# Side-chain replacements in a minibinder against a peptidase A2 domain

The target was a peptidase A2 domain-containing protein from the Parcubacteria group, possibly represented by a single domain.

Target: MKFQYWTASGVLDTRGKMVKRPMLEVEFVDKDGIKTNAVGLIDSGADTTMLNIQYADSLGIKLDEKNTRNILGVGNGTVRVYVSRFRFKIKRMEGGEIEVPAWYVDSNNVDILLGQEVFFELFKIKFEKDHGVFELSQVKK

Starting binder: GPLIFRVSAIDEDGEEVPAAVARLHRLGPGRYEGELFLPDSDPEELENDLPLAEFDIDASGLSEEEAEEEALEVVRRYAQRYLPLILLRLAARR

A model of the two together, with the target as the first chain:
Amino acid sequence: MKFQYWTASGVLDTRGKMVKRPMLEVEFVDKDGIKTNAVGLIDSGADTTMLNIQYADSLGIKLDEKNTRNILGVGNGTVRVYVSRFRFKIKRMEGGEIEVPAWYVDSNNVDILLGQEVFFELFKIKFEKDHGVFELSQVKK
Amino acid sequence: GPLIFRVSAIDEDGEEVPAAVARLHRLGPGRYEGELFLPDSDPEELENDLPLAEFDIDASGLSEEEAEEEALEVVRRYAQRYLPLILLRLAARR
């Protein structure tokens, strides 16, 4: 299944070209049955999937104060994350709901990052940025 | 066709702010499907946008006029609830 790279609005690289990112459209149902749509960056440099903490309230996930980690933030200090799970479907792709371990983080620098743990084991991921696309293929059962 | 309109909400400081562009599809008597898009979306160019939220509205049992009013109120209520996530998405783009 091939997906388009997304253009980051108003962001230029050092050559003056528009920045493009491998963003995957995902959907999940919130605590009230409303379908919420989002995009996640496919991030091979992230060990674990990360979501902004605001998604926990939307999903109806009760975050456990005893299940936290402190991780290094970019630049200064540490950021507290809550360890939980993220259950979602990939839009335009058949296969049902996916569940991955996830860190929920109180940082406005994070929306959704799809990281190595579990997610990268479920799919072979081919990046063809020169054609503006990436491909997800389901790993054999 | 679908009804497309701008929706406001009240922020944490009590100020009225743009919350969303909404699209409301009538599916039948008293039945609607609503969509919320980011507030800076162009109402004339929504086909290229991913809605932040999609929901069904069941206002069956009301008159046609009352059902539409209820659907509009449901849309406003959801835009208000989603305002924190909407603001996050706006900030994350730049």

All structures and binding effects described here were predicted, not measured.

## Ala92Arg

Replacing binder Ala92 with arginine left predicted affinity essentially unchanged. Alanine had only grazed target Asp111, whereas arginine lay against Val110 and Asp111 and hydrogen-bonded to the backbone of Asn108 and Asn109. The cost of ordering a flexible side chain may have offset these contacts. The starting design remained the parent sequence.

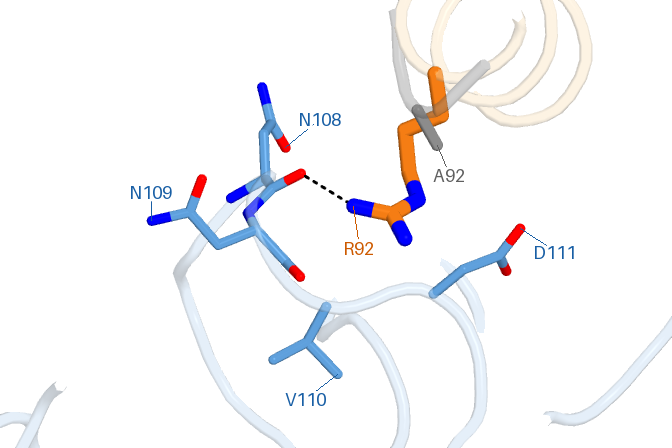
Ala92Arg beside target Asn108, Asn109, Val110 and Asp111, with the old side chain gray, the new one orange and target residues blue. Here and below, any dashes link polar atoms that lie close in one sampled model; the text goes by what most predictions agree on, which may be fewer bonds.

## Leu50Arg + Leu85Asp + Arg93Glu

Computed binding fell steeply with Leu50Arg + Leu85Asp + Arg93Glu, and the variant was discarded. It could not be placed reliably on the target. Binder Leu50 had rested against target Glu25, Asn37 and Lys91, and Leu85 against Tyr55, while Arg93 had no consistent partner. Charging two nonpolar contacts was a plausible cause.

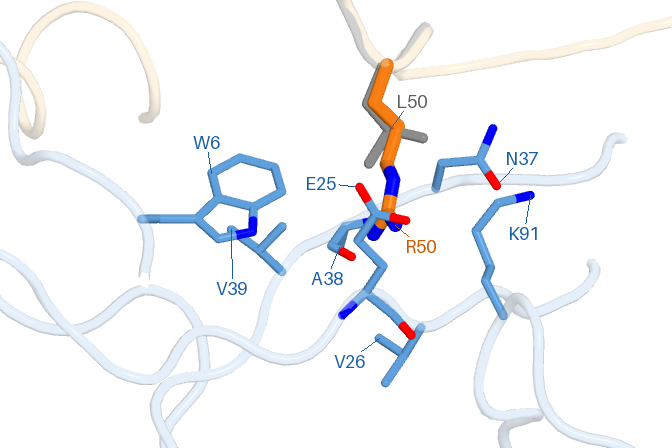
Leu50Arg, superposed on the parent's pose, near target Glu25, Asn37 and Lys91.

## Arg93Ser

Arg93Ser made no appreciable difference to predicted affinity and was not kept. The arginine, on the binder helix, had lacked a stable contact, and serine merely brushed target Ser9.

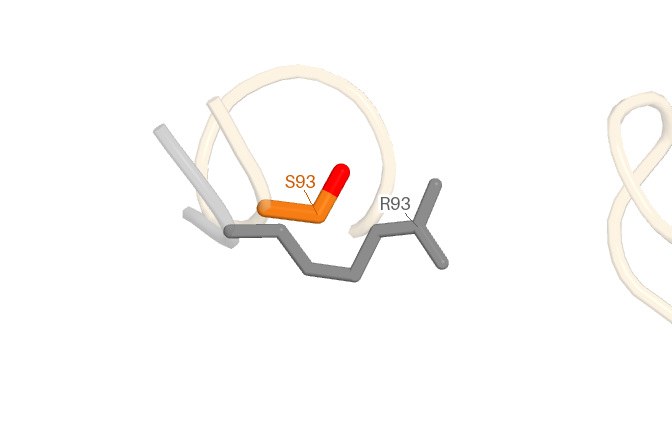
Arg93Ser, with no target residue near enough to be drawn.

## Tyr82Phe

With Tyr82Phe, predicted affinity was higher, and this variant became the parent sequence. Phenylalanine, on the binder helix, preserved the packing against target Ile34 but gave up hydrogen bonds to Asp30 and Thr36. Those bonds may not have repaid the cost of stripping water from the tyrosine hydroxyl. Elsewhere, binder Glu54 gained a salt bridge to target Lys91, and binder Ala92 settled against Asp111.

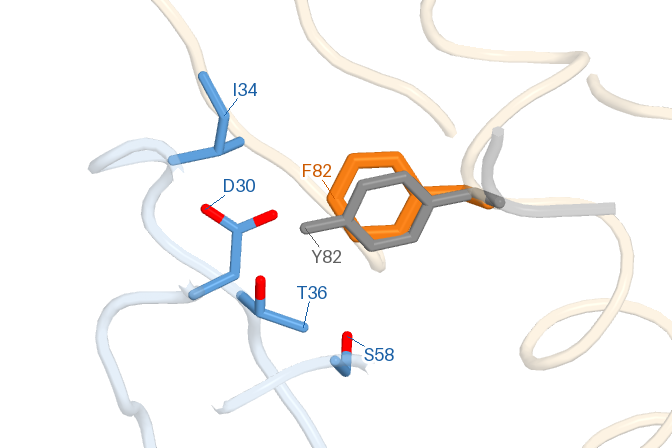
Tyr82Phe among target Asp30, Ile34, Thr36 and Ser58.

## Leu50Trp + Leu88Ile

Leu50Trp + Leu88Ile lowered computed binding and was set aside. In the binder loop, tryptophan kept leucine's partners and added target Trp6, Val26, Ala38 and Val39. On the helix, isoleucine still met target Asn52 but exchanged Tyr55 for Asp111. The salt bridge from binder Glu54 to target Lys91 disappeared. A broader contact surface thus did not ensure a better fit.

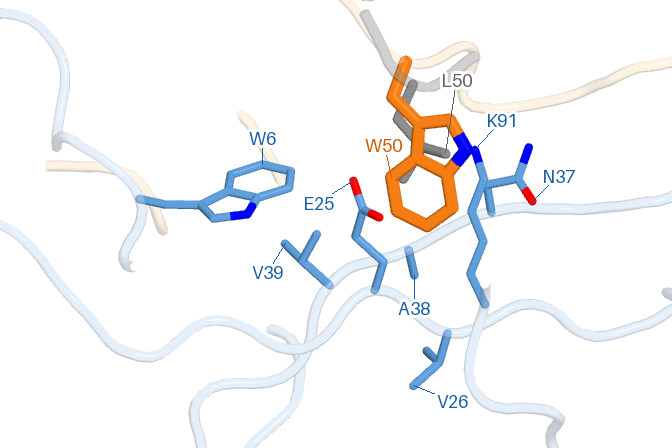
Leu50Trp against target Trp6, Glu25, Val26, Asn37, Ala38, Val39 and Lys91.

## Phe55Arg + Phe82Asp + Arg94Ser

Predicted affinity was far lower for Phe55Arg + Phe82Asp + Arg94Ser, which was rejected. No dependable complex emerged. Both binder phenylalanines had leaned on target Ile34, whereas Arg94 had scarcely reached Val11. Charged groups were probably poor company for the isoleucine, and the new aspartate may also have been repelled by target Asp30.

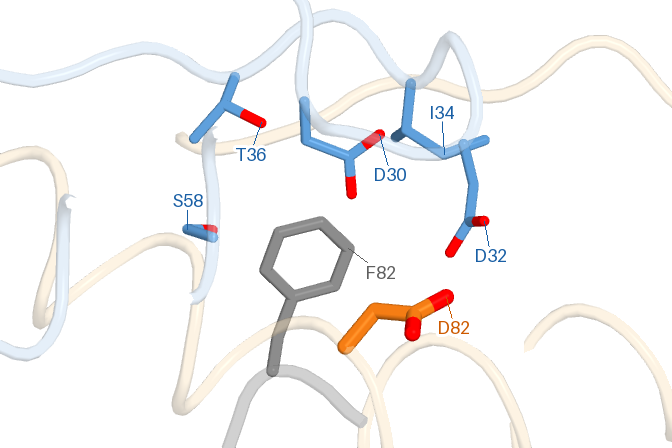
Phe82Asp, overlaid on the parent's pose, near target Asp30, Asp32, Ile34, Thr36 and Ser58.

## Ala53Ile + Pro84Asn + Ala92Arg

Computed binding went up with Ala53Ile + Pro84Asn + Ala92Arg, and all three replacements were carried forward. On the binder strand, isoleucine turned a marginal contact with target Thr36 into real packing. Asparagine, like proline, hardly touched target Gln54, and arginine again hydrogen-bonded to the backbone of target Asn108 and Asn109. Binder Glu54 switched its salt bridge from target Lys91 to Lys35, among other small shifts. Ala92Arg alone had been neutral in the starting design, so the gain may have come from the other replacements or from the combination.

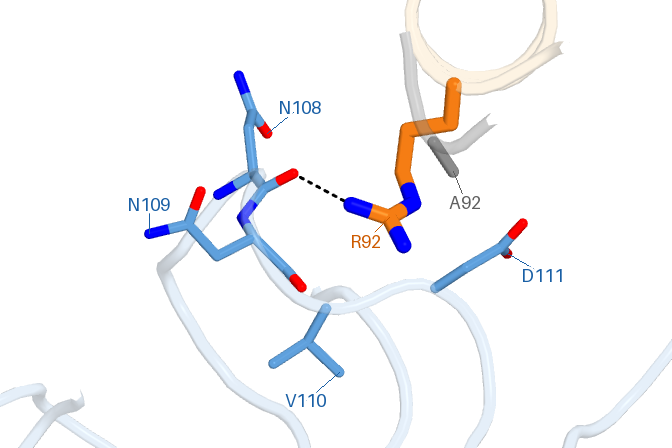
Ala92Arg alongside target Asn108, Asn109, Val110 and Asp111.

## Arg81Tyr + Phe82Thr + Leu85Met

The variant Arg81Tyr + Phe82Thr + Leu85Met had much lower predicted affinity and was dropped. Its position on the target was uncertain. Binder Arg81 had formed salt bridges with target Asp30 and Asp57, which tyrosine could not reproduce. Threonine was probably too short to cover target Ile34 and Ser58 as Phe82 had, while methionine altered the side chain facing Gln54 and Tyr55.

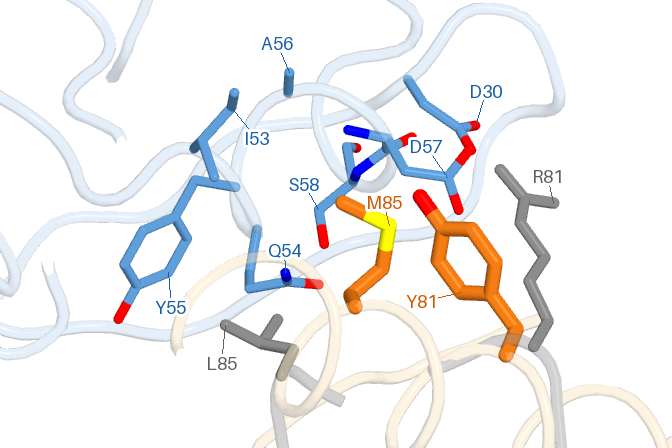
Arg81Tyr and Leu85Met, placed on the parent's pose, near target Asp30, Gln54, Tyr55, Asp57 and Ser58.

## Leu50Ile + Phe82Gln + Leu85Asn

Leu50Ile + Phe82Gln + Leu85Asn sent computed binding sharply down, leaving the parent sequence in place. No credible binding arrangement was found. The loop replacement was conservative, but the other two put polar amides where the binder helix had packed against target Ile34, Ser58, Gln54 and Tyr55. This again suggested a need for nonpolar side chains on that face.

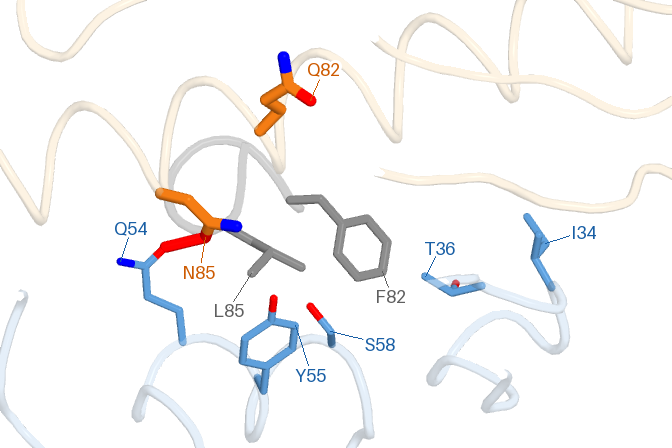
Leu85Asn and Phe82Gln near target Ile34, Thr36, Gln54, Tyr55 and Ser58.

## Asn84Phe + Leu88Arg

Predicted affinity was lower with Asn84Phe + Leu88Arg, and neither replacement was retained. Phenylalanine made firmer contact with target Gln54. Arginine kept leucine's contact with target Asn52, lost that with Asn108 and formed a salt bridge to Asp111. Meanwhile, binder Arg92 lost its hydrogen bond to target Asn109, perhaps because the two arginines competed for one region.

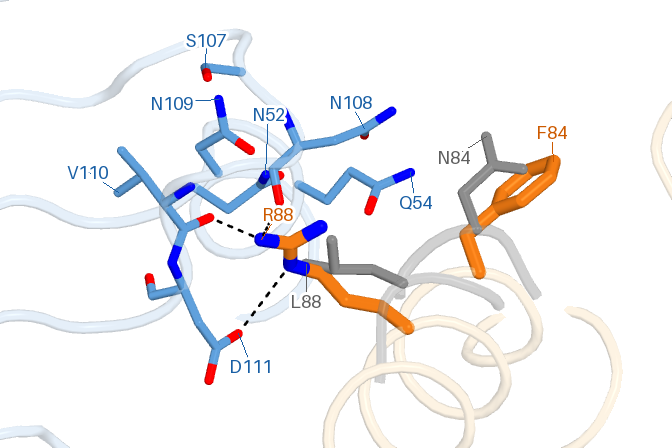
Leu88Arg and Asn84Phe beside target Asn52, Gln54, Asn108, Asn109 and Asp111.

## Arg89Pro

The single replacement Arg89Pro caused a large drop in computed binding and was abandoned. The complex could no longer be modelled with confidence. Binder Arg89 had hydrogen-bonded to the backbone of target Asn37. Proline could not supply that bond and, lacking a backbone amide hydrogen, probably also disturbed the binder helix.

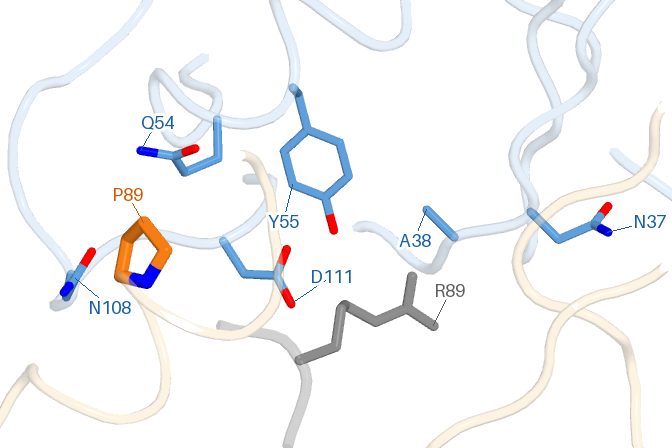
Arg89Pro, superposed on the parent's pose, near target Asn37, Ala38, Tyr55 and Asp111.

## Arg89Lys

Computed binding held about level with Arg89Lys, so the parent sequence kept its arginine. Lysine traded the bond to target Asn37 for a hydrogen bond to Tyr55 and a salt bridge to Asp111, with which binder Arg92 also paired. The Asn37 bond therefore appeared dispensable when a helix-compatible side chain found other partners.

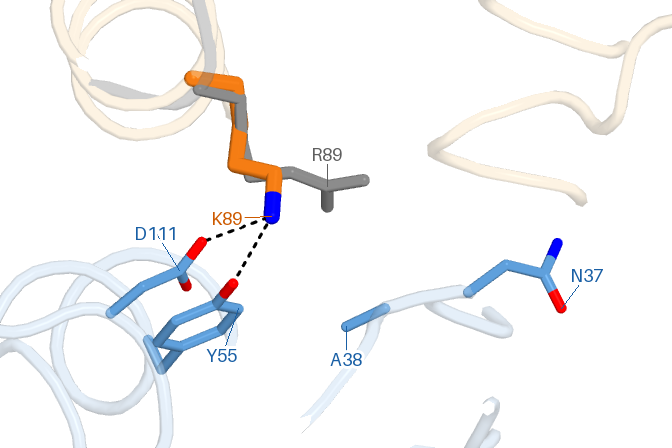
Arg89Lys among target Asn37, Ala38, Tyr55 and Asp111.

## Arg89Tyr + Arg92Asn

For Arg89Tyr + Arg92Asn, predicted affinity was much lower, and the variant went no further. Tyrosine maintained the hydrogen bond to target Asn37 and lay against Ala38 and Tyr55. Asparagine, however, lost arginine's hold on the target's Asn108–Asp111 loop, and binder Glu54 lost its salt bridge to target Lys35. Since alanine had served at binder position 92, shortening alone seemed an insufficient explanation. Removing both positive charges near target Asp111 may have mattered more.

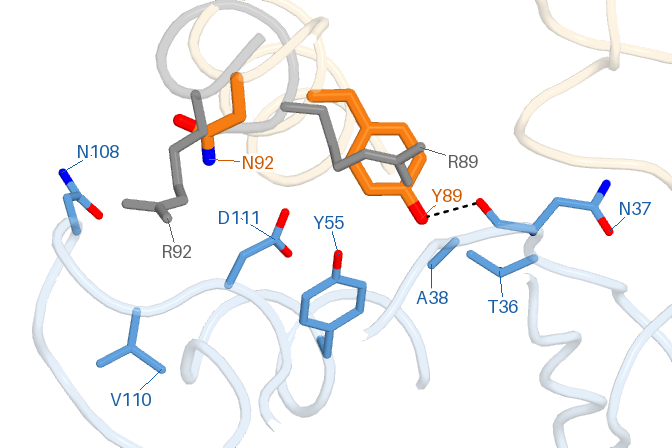
Arg89Tyr and Arg92Asn near target Asn37, Ala38, Tyr55, Asn108, Val110 and Asp111.

## Pro51Ala + Ile53Leu + Arg94Trp

Predicted affinity barely moved with Pro51Ala + Ile53Leu + Arg94Trp, and the set was not adopted. Alanine preserved the backbone hydrogen bond to target Asn37, and leucine met Thr36 as isoleucine had. At the binder's end, tryptophan exchanged arginine's glancing contacts for packing against target Trp6 and Val39, without evident net benefit.

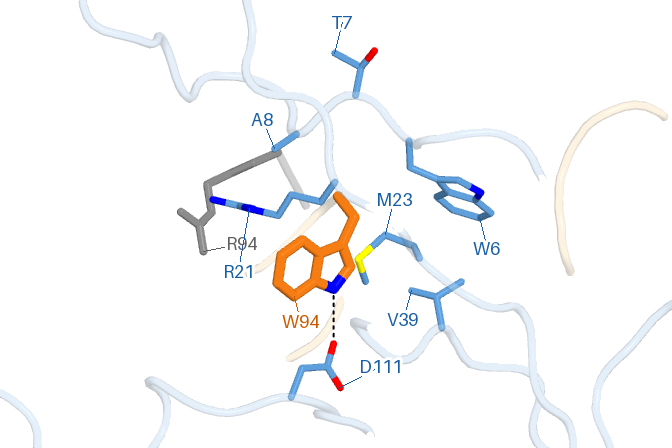
Arg94Trp near target Trp6, Arg21 and Val39, with the parent binder overlaid on the new pose.

## Tyr78Ile + Leu88Phe

Tyr78Ile + Leu88Phe raised computed binding and became the parent sequence. Isoleucine retained tyrosine's contact with target Ile34. Phenylalanine kept leucine's contacts with target Asn52 and Asn108 and extended to Gln54, Tyr55 and Asp111, although binder Arg92 lost its hydrogen bond to Asn108. The broad ring may have filled this site better, but neither replacement was tested alone.

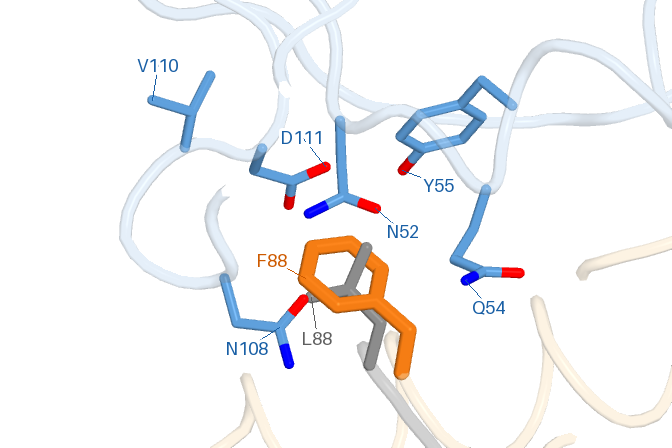
Leu88Phe against target Asn52, Gln54, Tyr55, Asn108 and Asp111.

## Ile53Phe + Asn84Pro

Ile53Phe + Asn84Pro left computed binding much as it was and was not kept. Phenylalanine reached target Ile34 as well as Thr36, and the restored proline only skimmed Gln54. Binder Arg81 and Phe82 gained contacts with target Asp57, with no apparent advantage.

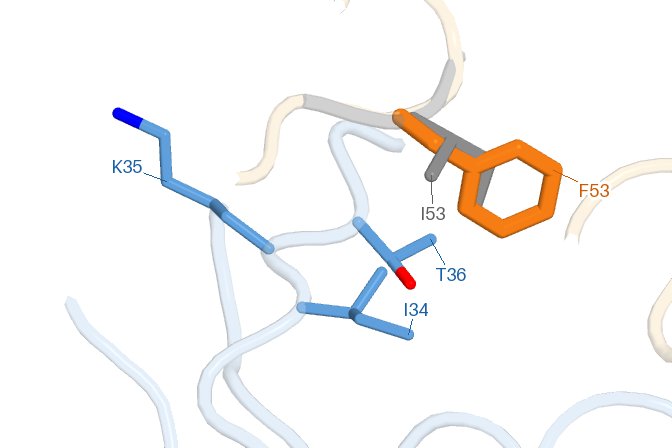
Ile53Phe beside target Ile34, Lys35 and Thr36.

## What the predictions favored

The best design carried Ala53Ile + Tyr78Ile + Tyr82Phe + Pro84Asn + Leu88Phe + Ala92Arg, and its predicted affinity was far higher than that of the starting binder.

Final binder: GPLIFRVSAIDEDGEEVPAAVARLHRLGPGRYEGELFLPDSDPEELENDLPLIEFDIDASGLSEEEAEEEALEVVRRIAQRFLNLILFRLARRR

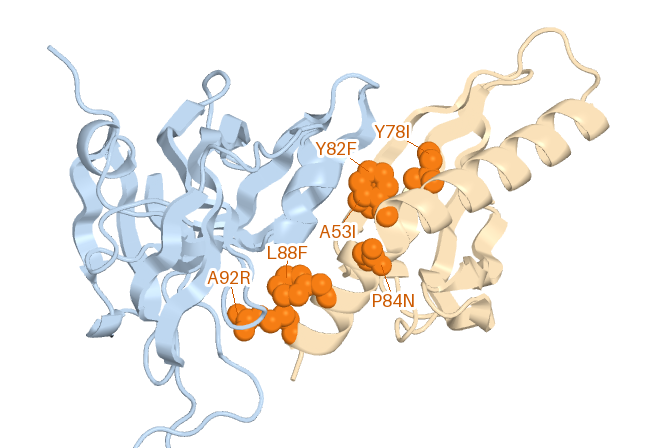
The final complex, with the target pale blue, the binder pale orange and side chains that differ from the start as orange spheres.

The predictions favored a binder strand paired with a target strand, through backbone hydrogen bonds from binder Pro51 and Leu52 to target Asn37 and from binder Glu54 to target Lys35. Beside this pairing, nonpolar side chains suited the surface. Binder Leu50 met target Asn37 and Lys91, Ile53 met Thr36, and Phe55, Ile78 and Phe82 gathered around Ile34. Binder Leu85 and Phe88 covered target Gln54 and Tyr55. Only Tyr82Phe raised predicted affinity on its own.

Positive charge appeared useful at the margins, with binder Arg81 opposite target Asp30 and either arginine or lysine at binder position 89. Binder positions 53, 84, 93 and 94 seemed more permissive. The predictions argued against proline at 89, against removing the charges at 89 and 92 together, and against combinations that put charged or strongly polar side chains at binder positions 55, 82, 85 or 88.